Side-chain changes in a nanobody against a surfactin synthase carrier domain

The target is the carrier domain of surfactin synthase subunit 1 from Bacillus subtilis: APRNGTEQKVADIWAQVLQAEQVGAYDHFFDIGGHSLAGMKMLALVHQELGVELSLKDLFQSPTVEGLAQVIASAE

The starting nanobody, numbered sequentially rather than by an antibody scheme, is: QVQLQESGGGSVQAGGSLRLSCVASGSFRSVLMHDWYRQAPGKQRELVAGINDRGRTNYGDFVKGRFTISRDNAKNTVYLQMDSLKPEDTAVYYCAAIALDYDGDIRFYWGHGTQVTVSS

In silico complex, binder last:
Amino acid sequence: APRNGTEQKVADIWAQVLQAEQVGAYDHFFDIGGHSLAGMKMLALVHQELGVELSLKDLFQSPTVEGLAQVIASAE
Amino acid sequence: QVQLQESGGGSVQAGGSLRLSCVASGSFRSVLMHDWYRQAPGKQRELVAGINDRGRTNYGDFVKGRFTISRDNAKNTVYLQMDSLKPEDTAVYYCAAIALDYDGDIRFYWGHGTQVTVSS
Repeated sequence: APRNGTEQKVADIWAQVLQAEQVGAYDHFFDIGGHSLAGMKMLALVHQELGVELSLKDLFQSPTVEGLAQVIASAE
Repeated sequence: QVQLQESGGGSVQAGGSLRLSCVASGSFRSVLMHDWYRQAPGKQRELVAGINDRGRTNYGDFVKGRFTISRDNAKNTVYLQMDSLKPEDTAVYYCAAIALDYDGDIRFYWGHGTQVTVSS
């Protein structure tokens, strides 16, 4: 799938939080090393860097980079 | 609301084993994620093991195959089998969970912690 600016920002945040070298658009947060505190930190960084307040529900319902980026775009 | 209660901590000599349990109780629809964290004095809390509702497991790098997380959904209990224990494993071990509550929201919960002490 095409990557856009929001997907890139989400992927960068996930790479930082999970200490991963690469994060793809279809990677599932909890499949690539995500755990409960990492999820909370990721949501906080999205709020800090993108200005969008996401919930744990948003993450569990849309757990890929592409999916979460769509939720972020819709919240603007 | 979910309440998490750890048990099974204690003192053991290096090379020994302990089995930690964490029971989830209270009012909730399901538990989506269970994790074990640990915190030694002066250090940050770090991941030991996690298991999600699809059975996928995740372990901290220091575990190196010595610990195993497992889950009994019928008892709302997660276990941490800790083998080949080393003095550096000495810490307070905390259970954590993400649960789907009856109101439809998804929330994070901590346990109270259980002390594990490993002697030389």

All structures and binding effects described here are computed predictions, not measurements.

The first design mutates CDR3 with Ile98His and Gly104Glu. Ile98 rests against target Ser36, Leu56 and Phe60, while the Gly104 backbone hydrogen-bonds to target Lys57. The modelled interface deteriorates sharply. His98 adds a hydrogen bond to Ser36 and Glu104 keeps the backbone bond, but a polar ring may suit this hydrophobic patch poorly, or the loop may need glycine's flexibility.

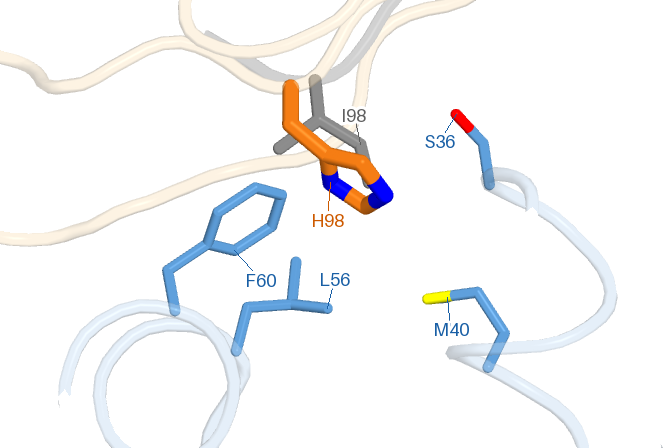
Ile98His near target Ser36, Leu56 and Phe60, with the old side chain gray, the new one orange and target residues blue. Dashes in these pictures mark polar contacts in a single prediction; only those that persist from model to model count as bonds in the text.

The starting nanobody remains the parent, the best design so far, and receives Leu32Val in CDR1 and Ile98Met. Both original residues touch target Phe60. The modelled interface deteriorates. Their replacements keep the same partners, so shorter valine or more flexible methionine may simply fit less snugly.

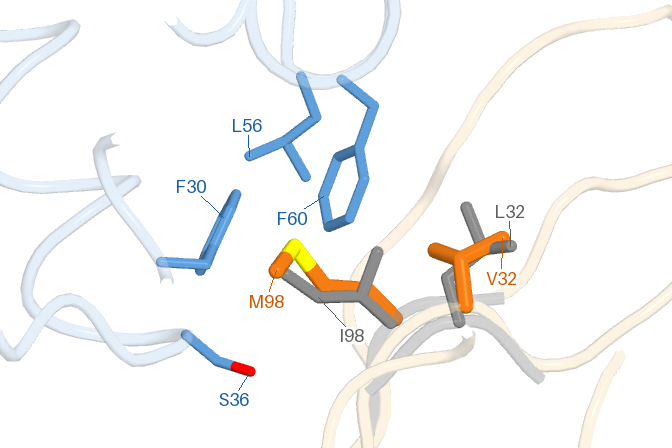
Ile98Met and Leu32Val beside target Ser36, Leu56 and Phe60.

Next come Arg56Lys and Asn58Val in CDR2, with Asp101Leu in CDR3. Arg56 and Asn58 hydrogen-bond to the backbones of target Asp31 and Gly33, respectively; Asp101 has no steady partner. The modelled interface improves, and this design becomes the parent. Lys56 and Val58 keep touching those residues without the hydrogen bonds, which seem dispensable, while Leu101 makes no lasting contact. No mutation can be credited alone.

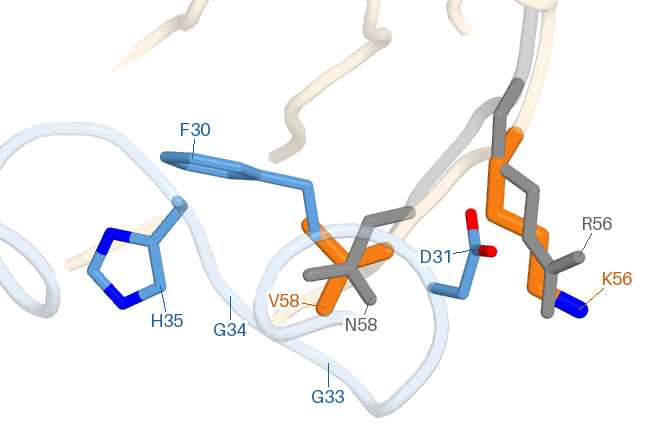
Asn58Val and Arg56Lys near target Asp31 and Gly33.

Val58Ile and Phe108Tyr enlarge residues lying against the target, the first at Gly33 and the second, in CDR3, at Ser36 and Met40. A large deterioration of the modelled interface follows. Ile58 also reaches target His35 and Tyr108 keeps its partners, but framework Trp110 loses target Leu37. The added bulk may displace neighboring contacts.

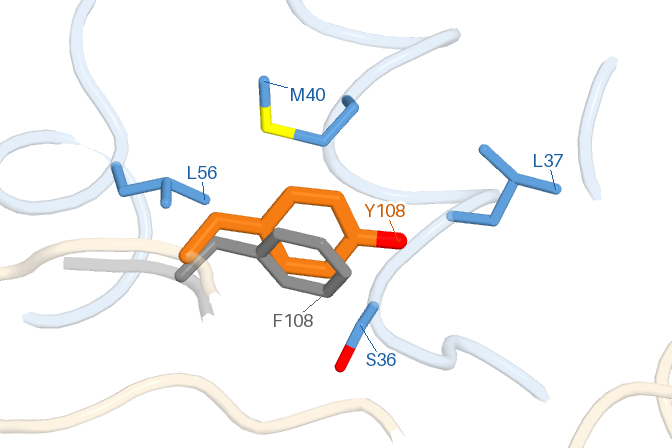
Phe108Tyr among target Ser36, Leu37 and Met40.

Another design combines Val58Ile with Asp35Asn in CDR1 and Ile106Val in CDR3. Asp35 hydrogen-bonds to target Ser36, including its backbone, and Ile106 lies against target Leu56, Lys57 and Phe60. The modelled interface deteriorates badly. Asn35 retains the bonds and the nanobody's Lys56 gains one to Asp31, but Val106 loses Phe60, Ile58 trades Gly33 for His35, and Phe108 leaves Met40. Weaker packing or the missing charge could be responsible.

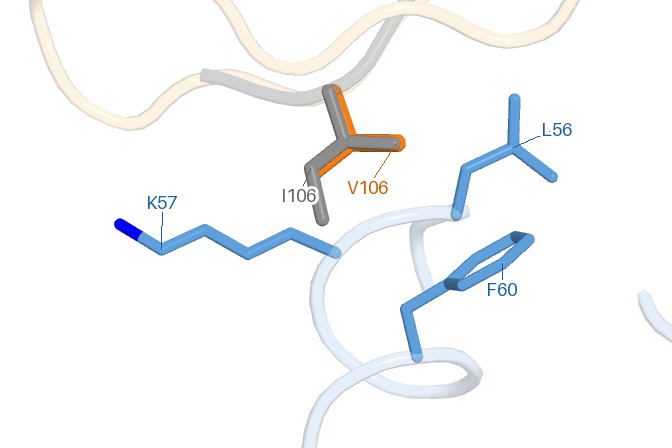
Ile106Val beside target Leu56, Lys57 and Phe60.

Arg54Tyr and Lys56Tyr replace the CDR2 residues facing target Asp31, where Arg54 forms a salt bridge and Lys56 makes contact. Here the modelled interface deteriorates greatly. Both tyrosines hydrogen-bond to Asp31, and Tyr56 reaches target Phe30, yet this probably cannot replace positive charge beside an acidic residue.

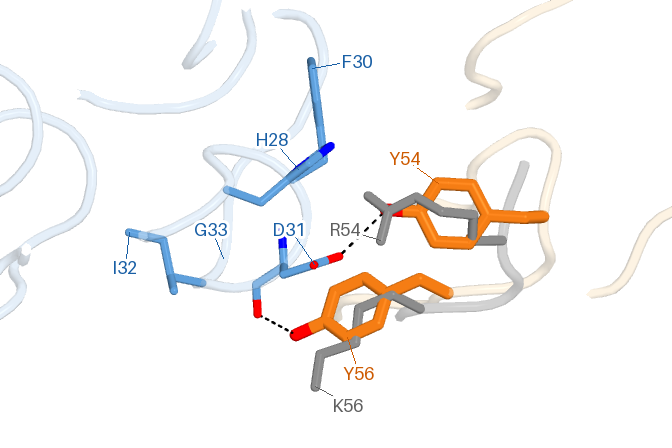
Lys56Tyr and Arg54Tyr around target His28, Phe30 and Asp31.

Asp35Asn, Val58His and Gly104Gln alter the residues meeting target Ser36, Gly33 and Lys57, respectively. The result is a steep deterioration of the modelled interface. Asn35 and Gln104 preserve their hydrogen bonds, while His58 only grazes Gly33. Keeping a bond may not be enough when charge or shape changes.

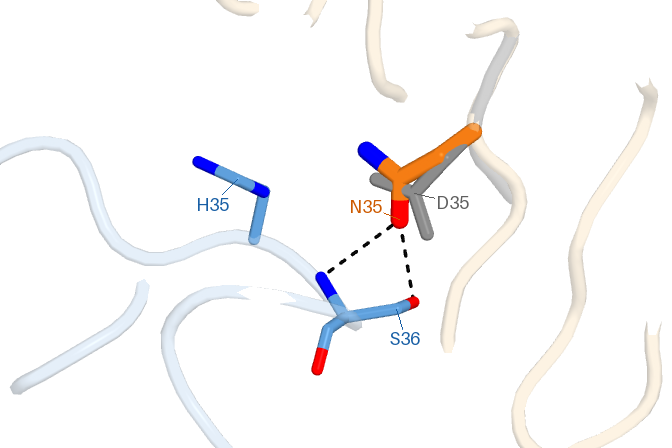
Asp35Asn next to target His35 and Ser36.

Leu32Phe changes a contact with target Phe60, and Asn52Gln lengthens a CDR2 residue that just brushes target Phe30 and Asp31. The modelled interface is essentially unchanged, and the parent stays. Phe32 still meets Phe60, and Gln52 hydrogen-bonds to the Phe30 backbone, with no evident net benefit.

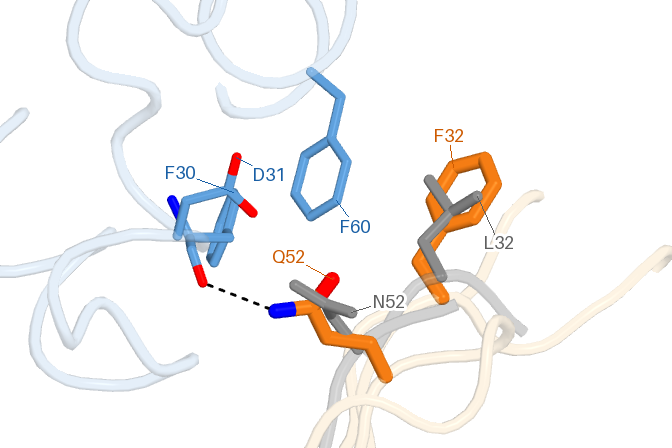
Leu32Phe and Asn52Gln with target Phe30, Asp31 and Phe60.

Asp35Ser and Gly104Ala change the residues hydrogen-bonded to target Ser36 and Lys57. The modelled interface deteriorates severely. The complex cannot be predicted reliably, so its contacts are unknown. Losing aspartate's charge and reach, or glycine's backbone freedom, are possible causes.

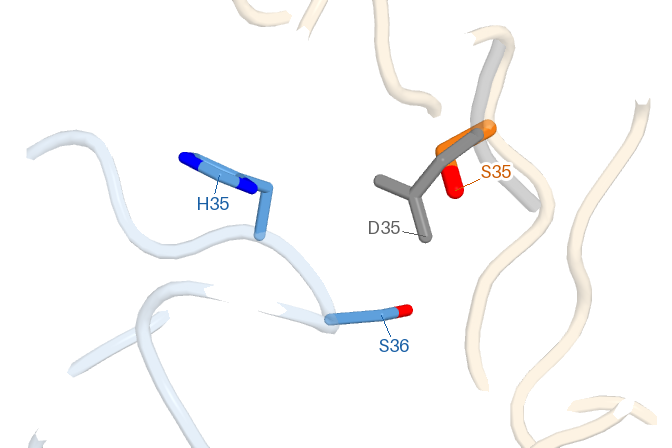
Asp35Ser near target His35 and Ser36, with the variant laid onto the parent's pose.

Met33Leu in CDR1 is paired with Phe108Leu. Met33 touches target Phe30 and His35, and Phe108 touches target Ser36 and Met40. With this pair the modelled interface improves, giving a new parent. Leu33 adds Ser36 to its partners, while Leu108 keeps only Met40, and the nanobody's Asp35 stops pressing against Ser36 but stays hydrogen-bonded. The leucines may together fit better around this serine.

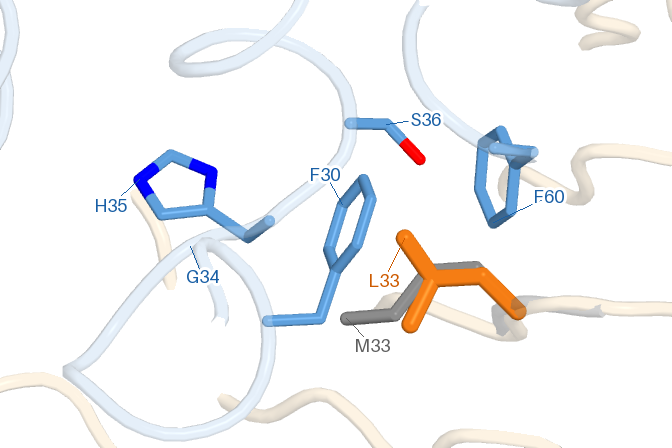
Met33Leu among target Phe30, His35 and Ser36.

Val58Asn and Ile98Asn put amides where valine meets target Gly33 and isoleucine meets target Ser36, Leu56 and Phe60. The modelled interface deteriorates. Asn58 hydrogen-bonds to the backbones of target Gly33 and Gly34, Asn98 bonds to Ser36, and Leu108 reaches Ser36, but Asn98 loses Leu56. The new bonds probably fail to repay the cost of burying polar groups.

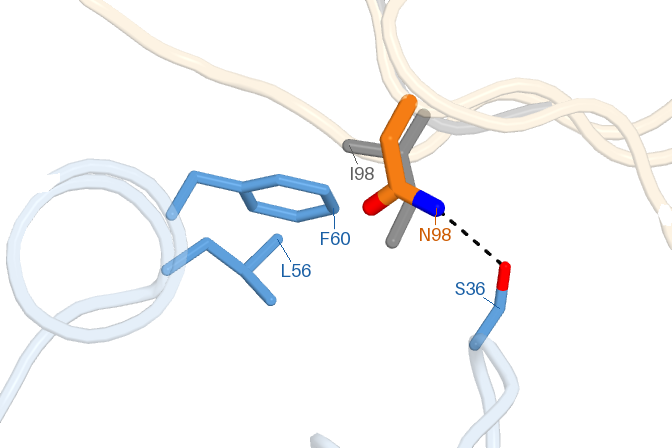
Ile98Asn facing target Ser36, Leu56 and Phe60.

Arg54Ala is tried with Arg107His in CDR3. In this parent, Arg54 hydrogen-bonds to target His28 and forms a salt bridge with Asp31, whereas Arg107 only skims target Leu56. Deterioration of the modelled interface follows. Ala54 has no steady partner and His107 remains peripheral, making the lost Arg54 interactions the likelier cause.

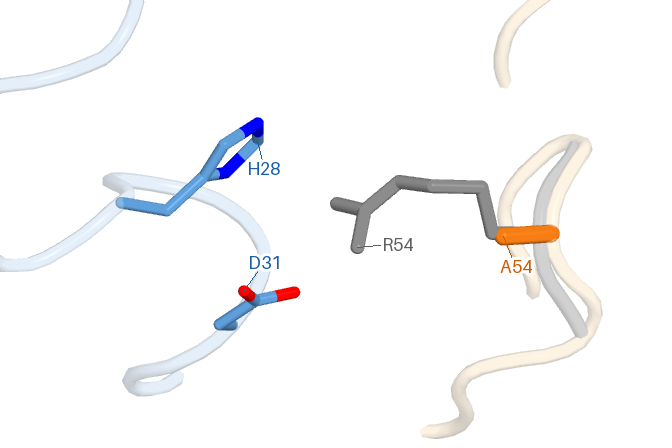
Arg54Ala opposite target His28 and Asp31.

Leu32Asp and Leu108Gly replace the leucines against target Phe60 and Met40. The modelled interface deteriorates markedly. Asp32 sets a charge against the aromatic ring, and Gly108 abandons Met40, only brushing target Leu56. The nanobody's Asn52 gains a hydrogen bond to Asp31, apparently too little to offset the lost hydrophobic surface.

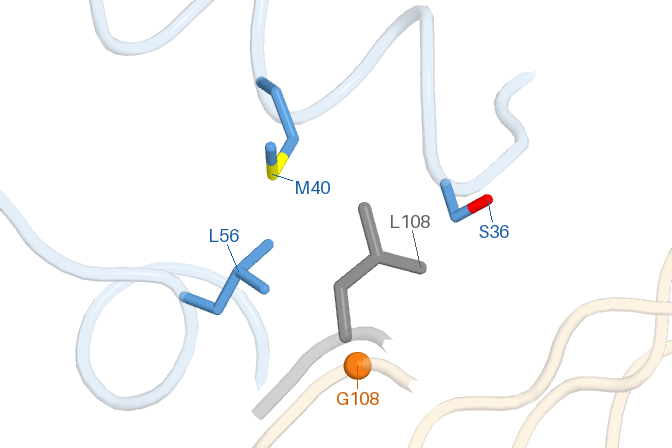
Leu108Gly near target Ser36, Met40 and Leu56.

Arg54Ile and Leu108Met change the partner of target His28 and Asp31 and the partner of target Met40. The modelled interface suffers a large deterioration. Ile54 makes no lasting contact; Met108 touches Ser36 and Met40, but Trp110 loses target Leu37, as it did in the Tyr108 design. Either loss could matter.

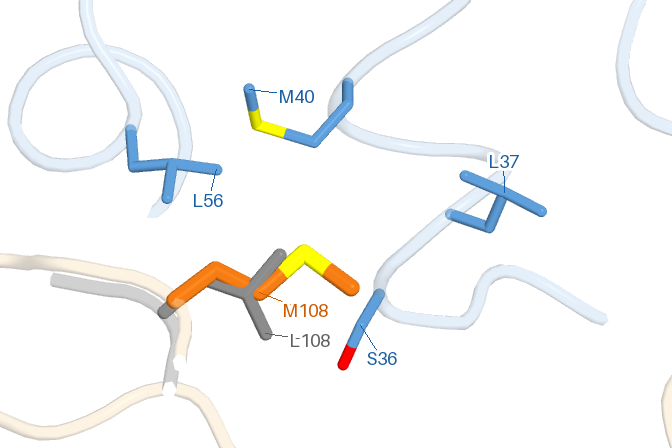
Leu108Met among target Ser36, Leu37 and Met40.

His34Tyr changes a CDR1 residue with no steady target contact, and Asn52Thr one that grazes target Phe30 and Asp31. The modelled interface improves, and both mutations pass into the parent. Tyr34 also lacks a steady partner and Thr52 merely brushes Phe30, so the contacts do not explain the gain.

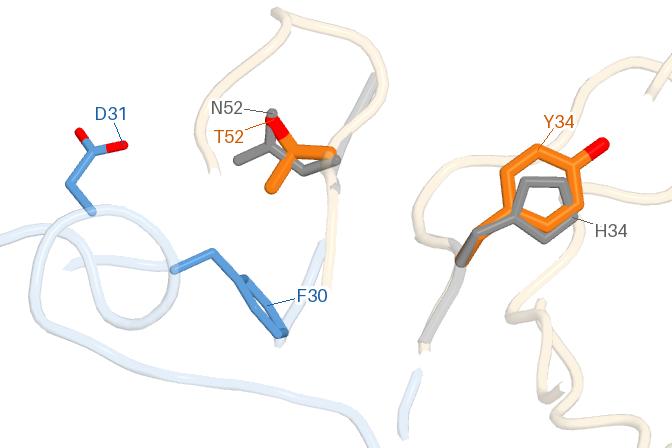
Asn52Thr and His34Tyr with target Phe30 and Asp31.

Leu32Thr and Gly104Pro alter the contact with target Phe60 and the residue bonded to target Lys57. This time the modelled interface deteriorates sharply. Both interactions persist, but threonine offers less hydrophobic surface, and proline may restrict a backbone that needs glycine.

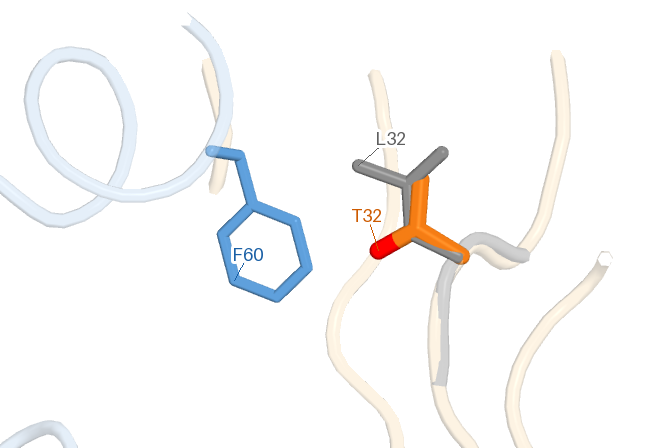
Leu32Thr beside target Phe60.

Tyr34Phe removes a hydroxyl from a residue without a steady partner, and Arg107Ser shortens one that skims target Leu56. The modelled interface holds about level, so the parent is retained. Neither contact pattern changes, suggesting that the hydroxyl and the charge contribute little.

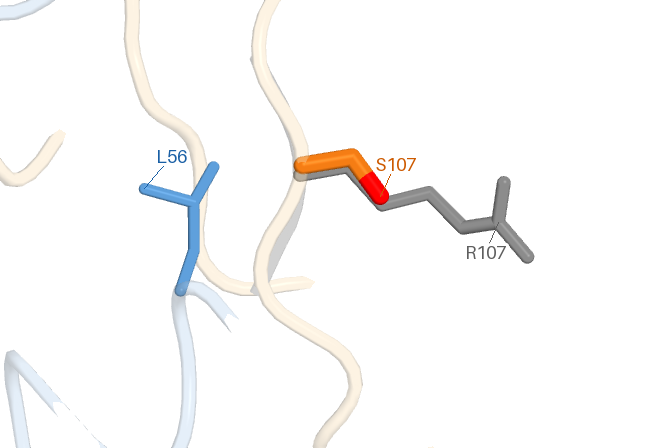
Arg107Ser near target Leu56.

Gly104Thr and Leu108Val change the partners of target Lys57 and Met40. The modelled interface deteriorates heavily. Thr104 adds hydrogen bonding to Lys57, while Val108 trades Met40 for target Leu56. Valine may be too short, and threonine may strain the loop.

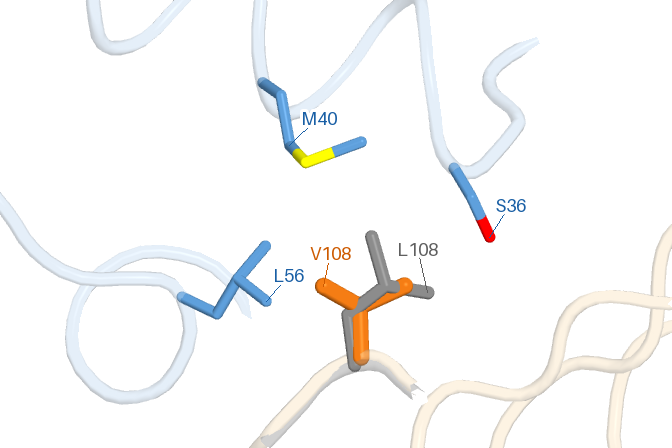
Leu108Val with target Ser36, Met40 and Leu56.

The best design overall carries Met33Leu, His34Tyr, Asn52Thr, Arg56Lys, Asn58Val, Asp101Leu and Phe108Leu. Its modelled interface is confidently predicted and greatly improved over the start.

Its sequence is: QVQLQESGGGSVQAGGSLRLSCVASGSFRSVLLYDWYRQAPGKQRELVAGITDRGKTVYGDFVKGRFTISRDNAKNTVYLQMDSLKPEDTAVYYCAAIALLYDGDIRLYWGHGTQVTVSS

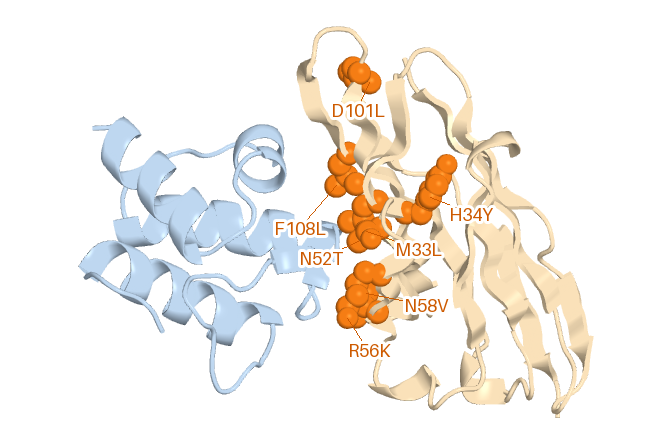
The final complex, with the target pale blue, the nanobody pale orange and side chains that differ from the start as orange spheres.

Against this target, the predictions favor well-fitted hydrophobic side chains: Ile98 and Ile106 against target Leu56 and Phe60, leucine or perhaps phenylalanine at nanobody position 32 against Phe60, Leu33 against target Phe30, His35 and Ser36, Val58 against target Gly33, and Leu108 against target Met40. The framework residues Tyr37, Leu47 and Trp110, never mutated, cover target His35 and Leu37.

The predictions also favor keeping the nanobody's Asp35 hydrogen-bonded to target Ser36, Gly104 bonded through its backbone to target Lys57, and the positive Arg54 and Lys56 near target Asp31, although Arg54 shows no steady contact in the final model. They disfavor any tested side chain at position 104, polar replacements at the hydrophobic sites, and changes at 108 that lose Met40 or accompany the loss of Trp110's contact. Because mutations were always combined, these preferences are inferences, but extra hydrogen bonds repeatedly fail to make up for lost packing or charge in the models.